Target, a glutaredoxin domain-containing protein from Bacillaceae: MKMMIIEPPSFRHPPGCQLTAFGTNHKSIHGRFVKMNKVTVYTTTHCPYCMMLKKFLKEQDIPFTEVNLDKNPSMIAKLVNTTGQLGVPQTEVNGRWIIGYDPTRILEALK

Starting nanobody: QVQLQESGGGSVQAGGSLTLSCAASGYTSSIKSTGWFRQAPGKENEGVAAIVLSLGVTTYADSVKGRFTISRDNAKDTVYLRMNSLKPEDTAIYYCASSKHYMWSPGMYLYWGQGTQVTVSS

In silico complex, binder last:
Amino acid sequence: MKMMIIEPPSFRHPPGCQLTAFGTNHKSIHGRFVKMNKVTVYTTTHCPYCMMLKKFLKEQDIPFTEVNLDKNPSMIAKLVNTTGQLGVPQTEVNGRWIIGYDPTRILEALK
Amino acid sequence: QVQLQESGGGSVQAGGSLTLSCAASGYTSSIKSTGWFRQAPGKENEGVAAIVLSLGVTTYADSVKGRFTISRDNAKDTVYLRMNSLKPEDTAIYYCASSKHYMWSPGMYLYWGQGTQVTVSS
Repeated sequence: MKMMIIEPPSFRHPPGCQLTAFGTNHKSIHGRFVKMNKVTVYTTTHCPYCMMLKKFLKEQDIPFTEVNLDKNPSMIAKLVNTTGQLGVPQTEVNGRWIIGYDPTRILEALK
Repeated sequence: QVQLQESGGGSVQAGGSLTLSCAASGYTSSIKSTGWFRQAPGKENEGVAAIVLSLGVTTYADSVKGRFTISRDNAKDTVYLRMNSLKPEDTAIYYCASSKHYMWSPGMYLYWGQGTQVTVSS
């Protein structure tokens, strides 16, 4: 049996991608509502790029919900019908989908 | 462990059709998804199509949509790639690969076949 590590279809990860910090608006003493971003990360077990993405989000103080598709297989058909992709991670930010490890596109989707 | 055996490769004229098979043996109940990859000389390996075996959910590379169809026969532990309207740029070694996971990511362990050559002449 031949072992080979191959990039999944449609997945792209540019070399040397820089992480950038975005500031968020803090609540003032007048109690302005801060826009709450809804970030959901779809992952699987033993996924290095999923671990990298979660680390990036935590370092940026971006709250997110994780859905592990190995533990939630009922979600797979809906996800693939929506994005057309079997690759993970996939991130939904306020209804916008980002495929793979792409911090730049995630930050753009946040604003 | 799992062993994969591809078959069905060969030479055809442009516009022709071939069907590849990927037969799995060994501990096949552990496999949740199977896909096809190809590598042309001097090019990087690229994904072609994949299927989630229990659900029948499929995905395709843009370059093959509408021409290729992936399917499975779970009773035979076999996955098929029907290739229609073949072009010279489809010439490559085609590999099947299977995962214990529904979804795929770089760095994951995959079971690989040995490959089958597809040659499309103009």

The nanobody initially meets a largely hydrophobic site. Its CDR2 lies against the target's helical Ile76, Ala77 and Val80 and the loop bearing Gly84 and Leu86. In CDR3, Met103 sits among target Leu69, Ile76, Leu86 and Val88, while Trp104 forms backbone hydrogen bonds with the last two. Framework residues touch the target's N-terminal segment.

All structures and binding effects here are computed, not measured. Residues are numbered sequentially along each chain, not by an antibody scheme. Substitutions are always in the binder, and each mutant is compared with the template, the best design so far.

## Y102S + M103F

In CDR3, Tyr102 rests on target Pro73 and Ile76, and Met103 occupies the neighboring hydrophobic patch. Replacing both gives a large predicted loss, with no reliable binding arrangement. Serine may remove useful surface or phenylalanine may fit poorly, but the pair cannot separate these effects.

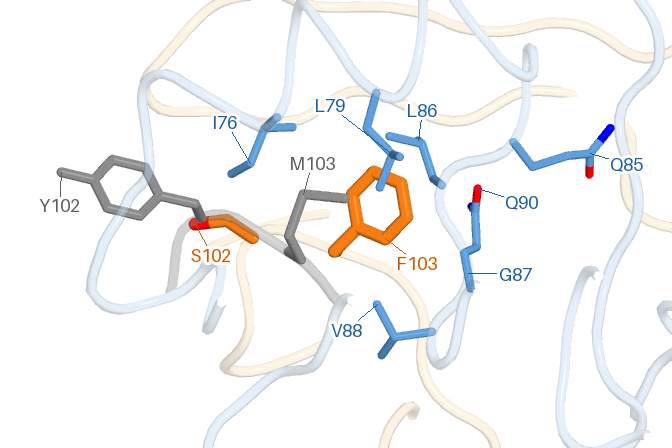
Y102S + M103F near target Ile76, Leu86 and Val88, with old side chains gray, new ones orange and target residues blue. These views use one predicted model apiece and draw its polar contacts as dashes; a bond that most other predictions lack is treated as absent in the text.

## Y102K

This mutant changes only the tyrosine lying against target Pro73 and Ile76. Predicted affinity increases, and it becomes the template. Lys102 keeps the Ile76 contact as the binder shifts, bringing Met103 to target Thr44, Trp104 against Leu86 and Tyr109 to Ile5. Hydrogen bonds from binder His101 and Ser105 are lost. Lysine's flexible hydrocarbon stem may preserve packing while letting the loop resettle.

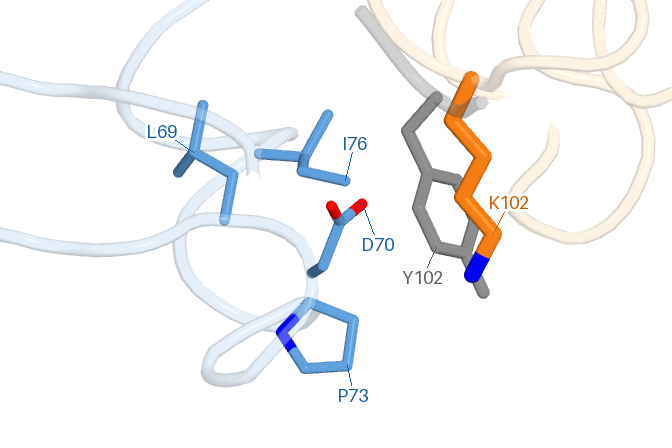
Y102K beside target Leu69, Asp70, Pro73 and Ile76.

## M103L + P106L

Met103 now touches target Thr44, Leu69, Ile76, Leu86 and Val88, while Pro106, also in CDR3, meets Pro8 and Tyr49. The two leucines are expected to hurt. Leu103 keeps the same partners, Leu106 trades Pro8 for Glu7, and binder Ser105 regains its hydrogen bond to the Val88 backbone. These contacts do not explain the loss.

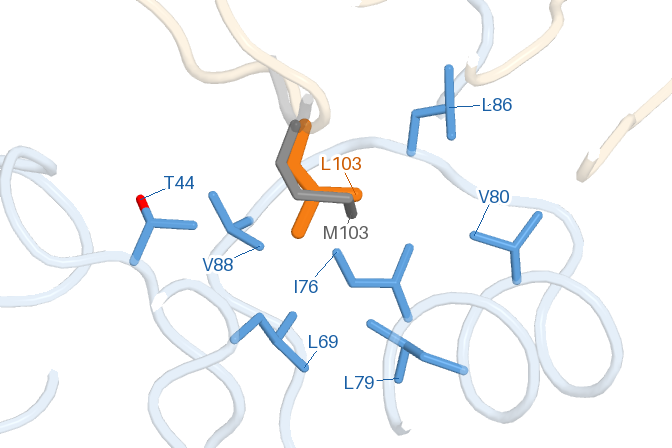
M103L among target Thr44, Leu69, Ile76, Leu86 and Val88.

## T59Y + G107E

Thr59 in CDR2 hydrogen-bonds to the target's Gly84 backbone and contacts Phe11, Val80 and Leu86. Gly107 in CDR3 grazes target Ile5 and Ile6. Predicted affinity decreases sharply, and no dependable complex emerges. Both substitutions add bulk, so either could crowd the interface.

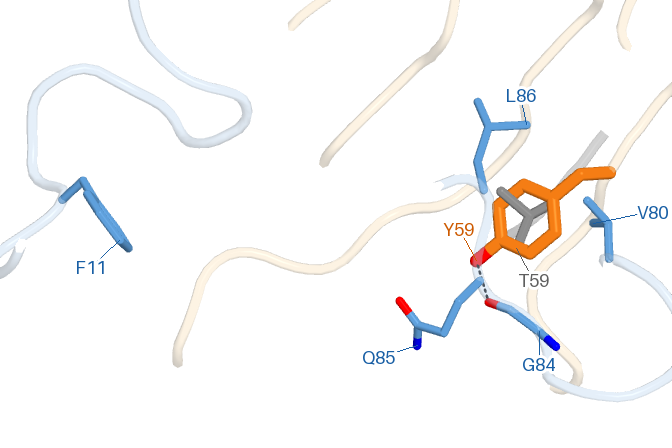
T59Y near target Phe11, Val80, Gly84 and Leu86.

## T59Y

Here tyrosine alone replaces the threonine bonded to target Gly84. The predicted loss is again large, with no trustworthy placement of the binder, so G107E is not needed to produce it. Tyrosine also has a hydroxyl, but at the far end of a ring that probably cannot fit where threonine does.

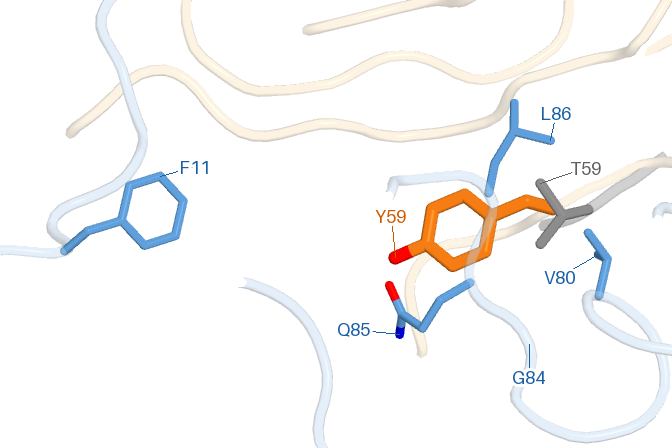
T59Y beside target Gly84, Gln85 and Leu86.

## M103L

Leucine alone replaces the methionine nestled between target Thr44, Leu69, Ile76, Leu86 and Val88. Predicted affinity decreases, although all these contacts remain. The likely difference is shape: unbranched methionine can bend into spaces that the equally hydrophobic leucine fills less well.

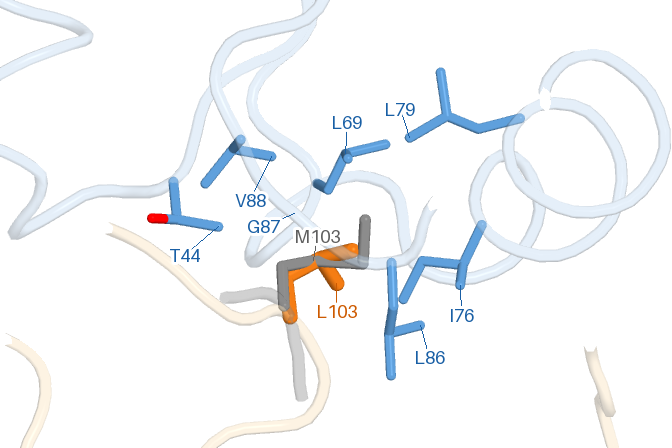
M103L surrounded by target Thr44, Leu69, Ile76, Leu86 and Val88.

## L110M

Leu110 in CDR3 only brushes target Met3 and Met4. Methionine brings a predicted gain and is carried forward with Lys102. It lightly touches target Met4 and Pro9, and the binder moves so that Thr59 also packs against Gly84. With such faint direct contact, the benefit may come from this repositioning.

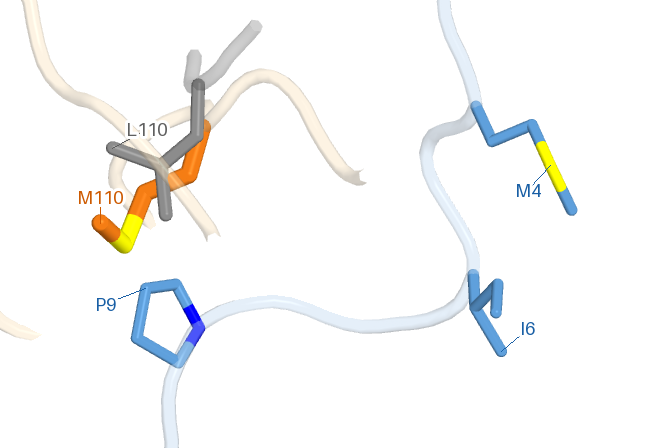
L110M near target Met4, Ile6 and Pro9.

## M103W + P106L

Met103 retains its hydrophobic neighbors in the new template, and Pro106 lies against target Phe11 and Tyr49. This pair is expected to hurt severely, and the binder finds no convincing position. Tryptophan may be too large for the methionine site, though Leu106 could share responsibility.

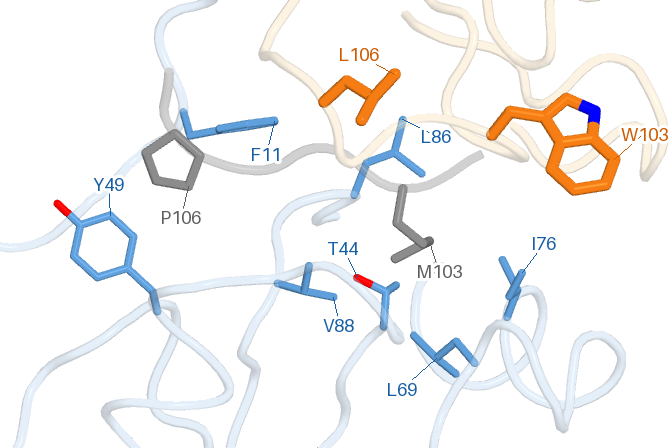
M103W + P106L laid onto the template's pose, near target Phe11, Tyr49, Ile76 and Leu86.

## Y109W

Tyr109 in CDR3 leans on Ile5 in a target strand. Enlarging it to tryptophan causes a large predicted loss and leaves the binding geometry uncertain. The fused rings may be hard to accommodate, although the original contact alone does not explain so strong an effect.

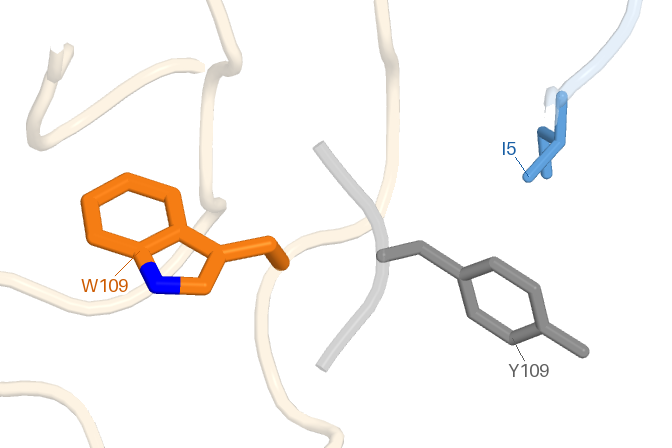
Y109W next to target Ile5.

## M108S + M110L

Both CDR3 methionines make glancing contacts, Met108 with target Pro8 and Pro9, and Met110 with Met4 and Pro9. The outcome is a predicted loss. Ser108 has no lasting partner and Leu110 just reaches target Met3, though a shift brings binder Trp104 against Glu7 and Gly87. Undoing the favorable L110M may account for the decline, so the role of Ser108 is unresolved.

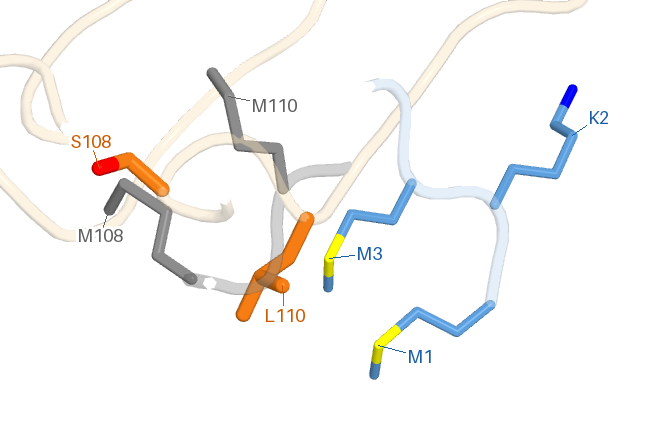
M108S + M110L near target Met1, Lys2 and Met3, with the old binder laid onto the new pose.

## S105A + Y109T

Ser105 in CDR3 skims target Phe11 and Val88, while Tyr109 contacts Ile5. Predicted affinity is essentially unchanged, and the template stays. As the binder shifts, Ala105 meets target Cys47 and Thr109 meets Met3. In this combination, neither the serine hydroxyl nor the tyrosine ring appears essential.

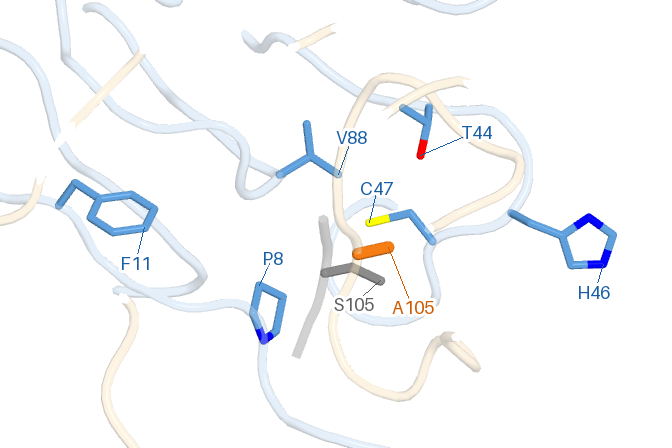
S105A near target Phe11, Cys47 and Val88.

## S105G

Glycine removes the small side chain near target Phe11 and Val88. Predicted affinity decreases steeply. Gly105 remains faintly in touch with Val88, but in the shifted complex Thr59 loses packing on target Val80 and Gly84, and Met103 loses Thr44. New contacts, including a hydrogen bond from binder His101 to target Asp70, do not compensate. Glycine may loosen the backbone beside the anchoring Trp104.

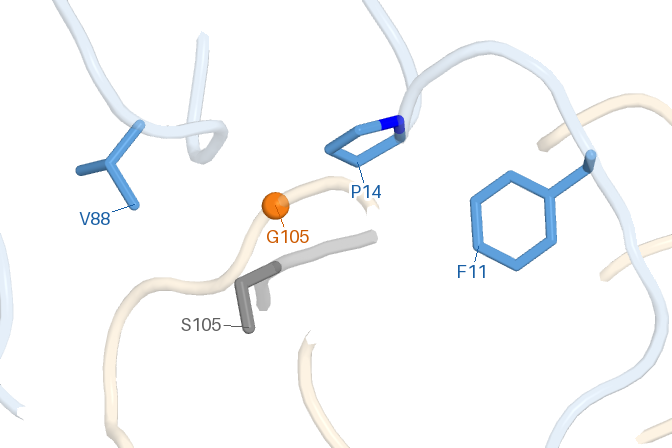
S105G near target Phe11, Pro14 and Val88.

## Y111R

Tyr111, at the end of CDR3, has no persistent target partner. Arginine is expected to make little difference and is not kept. It reaches target Met1, and a shift brings binder Trp112 against Met3. Contacts with this probably mobile terminus seem to be worth little.

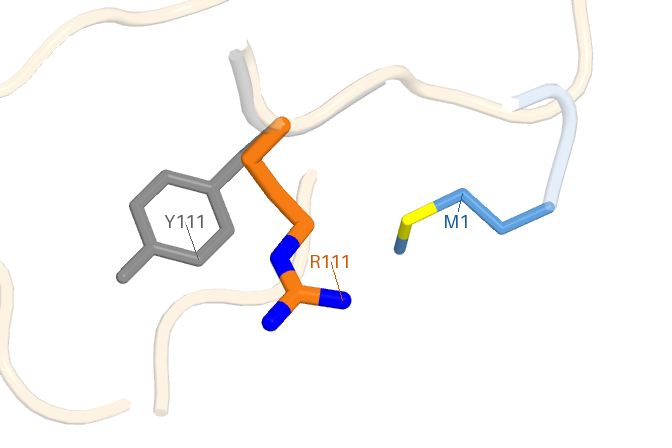
Y111R beside target Met1, with the old binder laid onto the new pose.

## V57P + S105G

Val57 in CDR2 sits against target Ala77 and Val80, and Ser105 lightly touches Phe11 and Val88. The mutant shows a large predicted loss, without a credible bound structure. Proline could distort CDR2, but S105G is already very costly alone, so the effect of Pro57 cannot be judged.

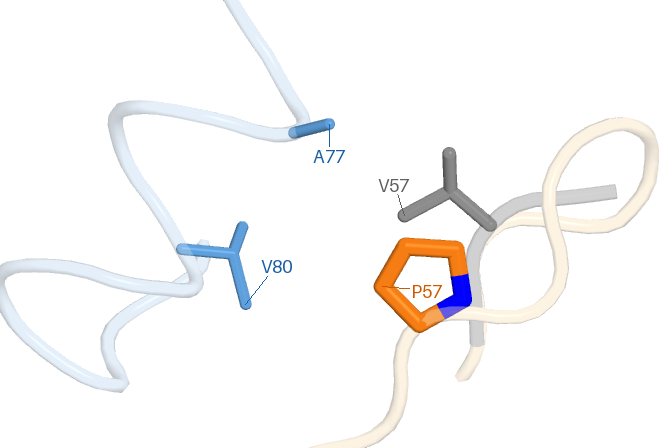
V57P beside target Ala77 and Val80.

## Y111I

Isoleucine now replaces the tyrosine that lacks a stable target contact. Predicted affinity holds about level, leaving the template in place. Ile111 touches target Met3, and binder Met110 gains Pro8. Since aromatic, charged and aliphatic residues fare alike, position 111 appears peripheral.

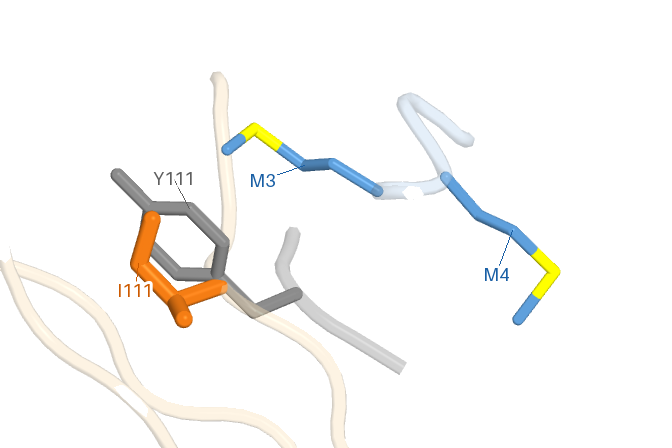
Y111I near target Met3 and Met4.

## S105T

Threonine adds a methyl group to the serine bordering target Phe11 and Val88. There is no clear predicted gain or loss, and serine stays. Thr105 grazes target Pro8, Cys47, Tyr49 and Val88, while a shift brings binder Ala50 and Thr59 against Phe11. The methyl seems to fit without burying much useful surface.

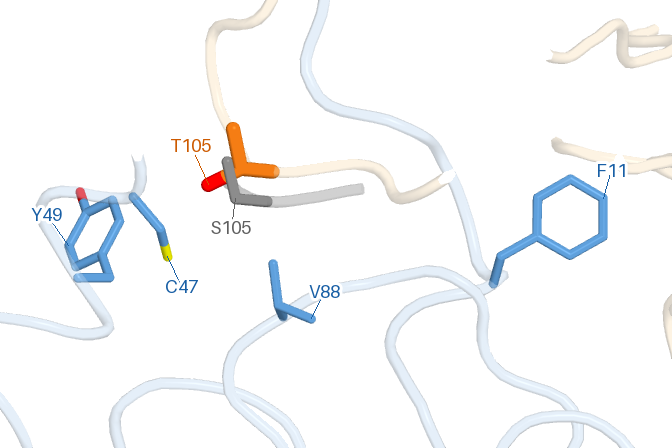
S105T among target Phe11, Cys47, Tyr49 and Val88.

## S105Y + P106A

Ser105 has only its light contacts with target Phe11 and Val88, and Pro106 rests on Phe11 and Tyr49. Together, the substitutions are expected to help, and both enter the template. Tyr105 lies against target His46, Cys47 and Pro48, and Ala106 contacts Glu7 and Tyr49. The binder shifts, with Met103 taking over target Val80 from Thr59. The ring may supply broader packing while alanine lets the loop adjust, but neither substitution is tested alone.

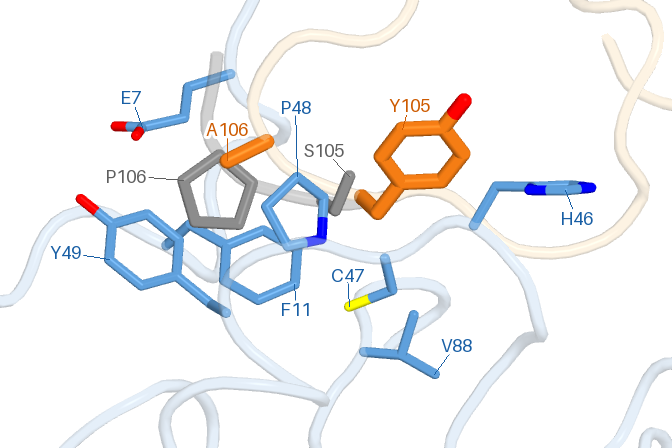
S105Y + P106A near target Glu7, His46, Cys47, Pro48 and Tyr49.

## V52W + Y111T

Val52 in CDR2 makes marginal contact with target Leu86, as Tyr111 now does with Met1, Lys2 and Met3. A large predicted loss follows, with no well-defined complex. Given the earlier tolerance at position 111, crowding by Trp52 is the likelier cause, though it is not isolated.

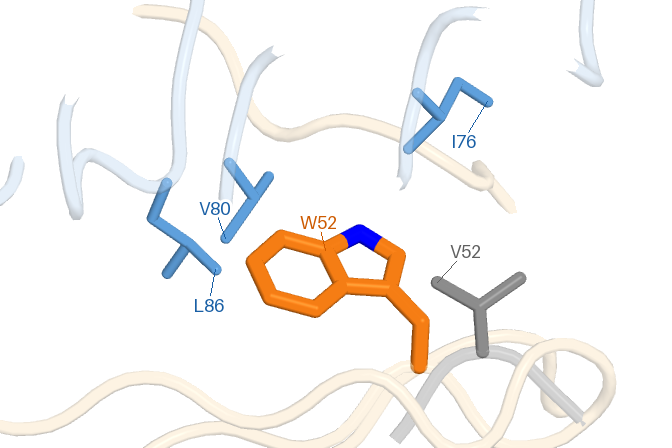
V52W near target Ile76, Val80 and Leu86.

## What the target favors

The best design combines Y102K, S105Y, P106A and L110M, giving a large predicted gain over the start and a confidently modelled interface.

Final nanobody: QVQLQESGGGSVQAGGSLTLSCAASGYTSSIKSTGWFRQAPGKENEGVAAIVLSLGVTTYADSVKGRFTISRDNAKDTVYLRMNSLKPEDTAIYYCASSKHKMWYAGMYMYWGQGTQVTVSS

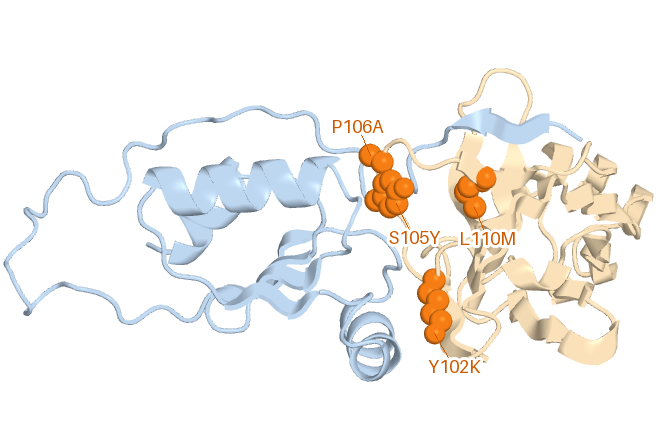
The final complex, with the target pale blue, the binder pale orange and side chains that differ from the start as orange spheres.

The predictions favor flexible, unbranched methionine at binder position 103, amid target Thr44, Leu69, Ile76, Val80, Leu86 and Val88. Beside it, Trp104 pairs its backbone with target Leu86 and Val88. In CDR2, compact Thr59 hydrogen-bonds to target Gly84, while Leu55 and Val57 cover Ile76 and Val80. Trp104 and Leu55 are never varied, so their importance is inferred from structure.

Around this core, the predictions prefer lysine to tyrosine at 102, against target Ile76, and methionine to leucine at 110. They also favor Tyr105 with Ala106, covering the target from His46 to Tyr49. Position 111 offers little predicted benefit.

The predictions disfavor leucine at 103, tyrosine at 59, glycine at 105 and tryptophan at 109. Large aromatic residues at 52 and 103 are also suspect, though tested only in pairs. Added bulk is favored only where there appears to be room for it, as at 105 alongside Ala106.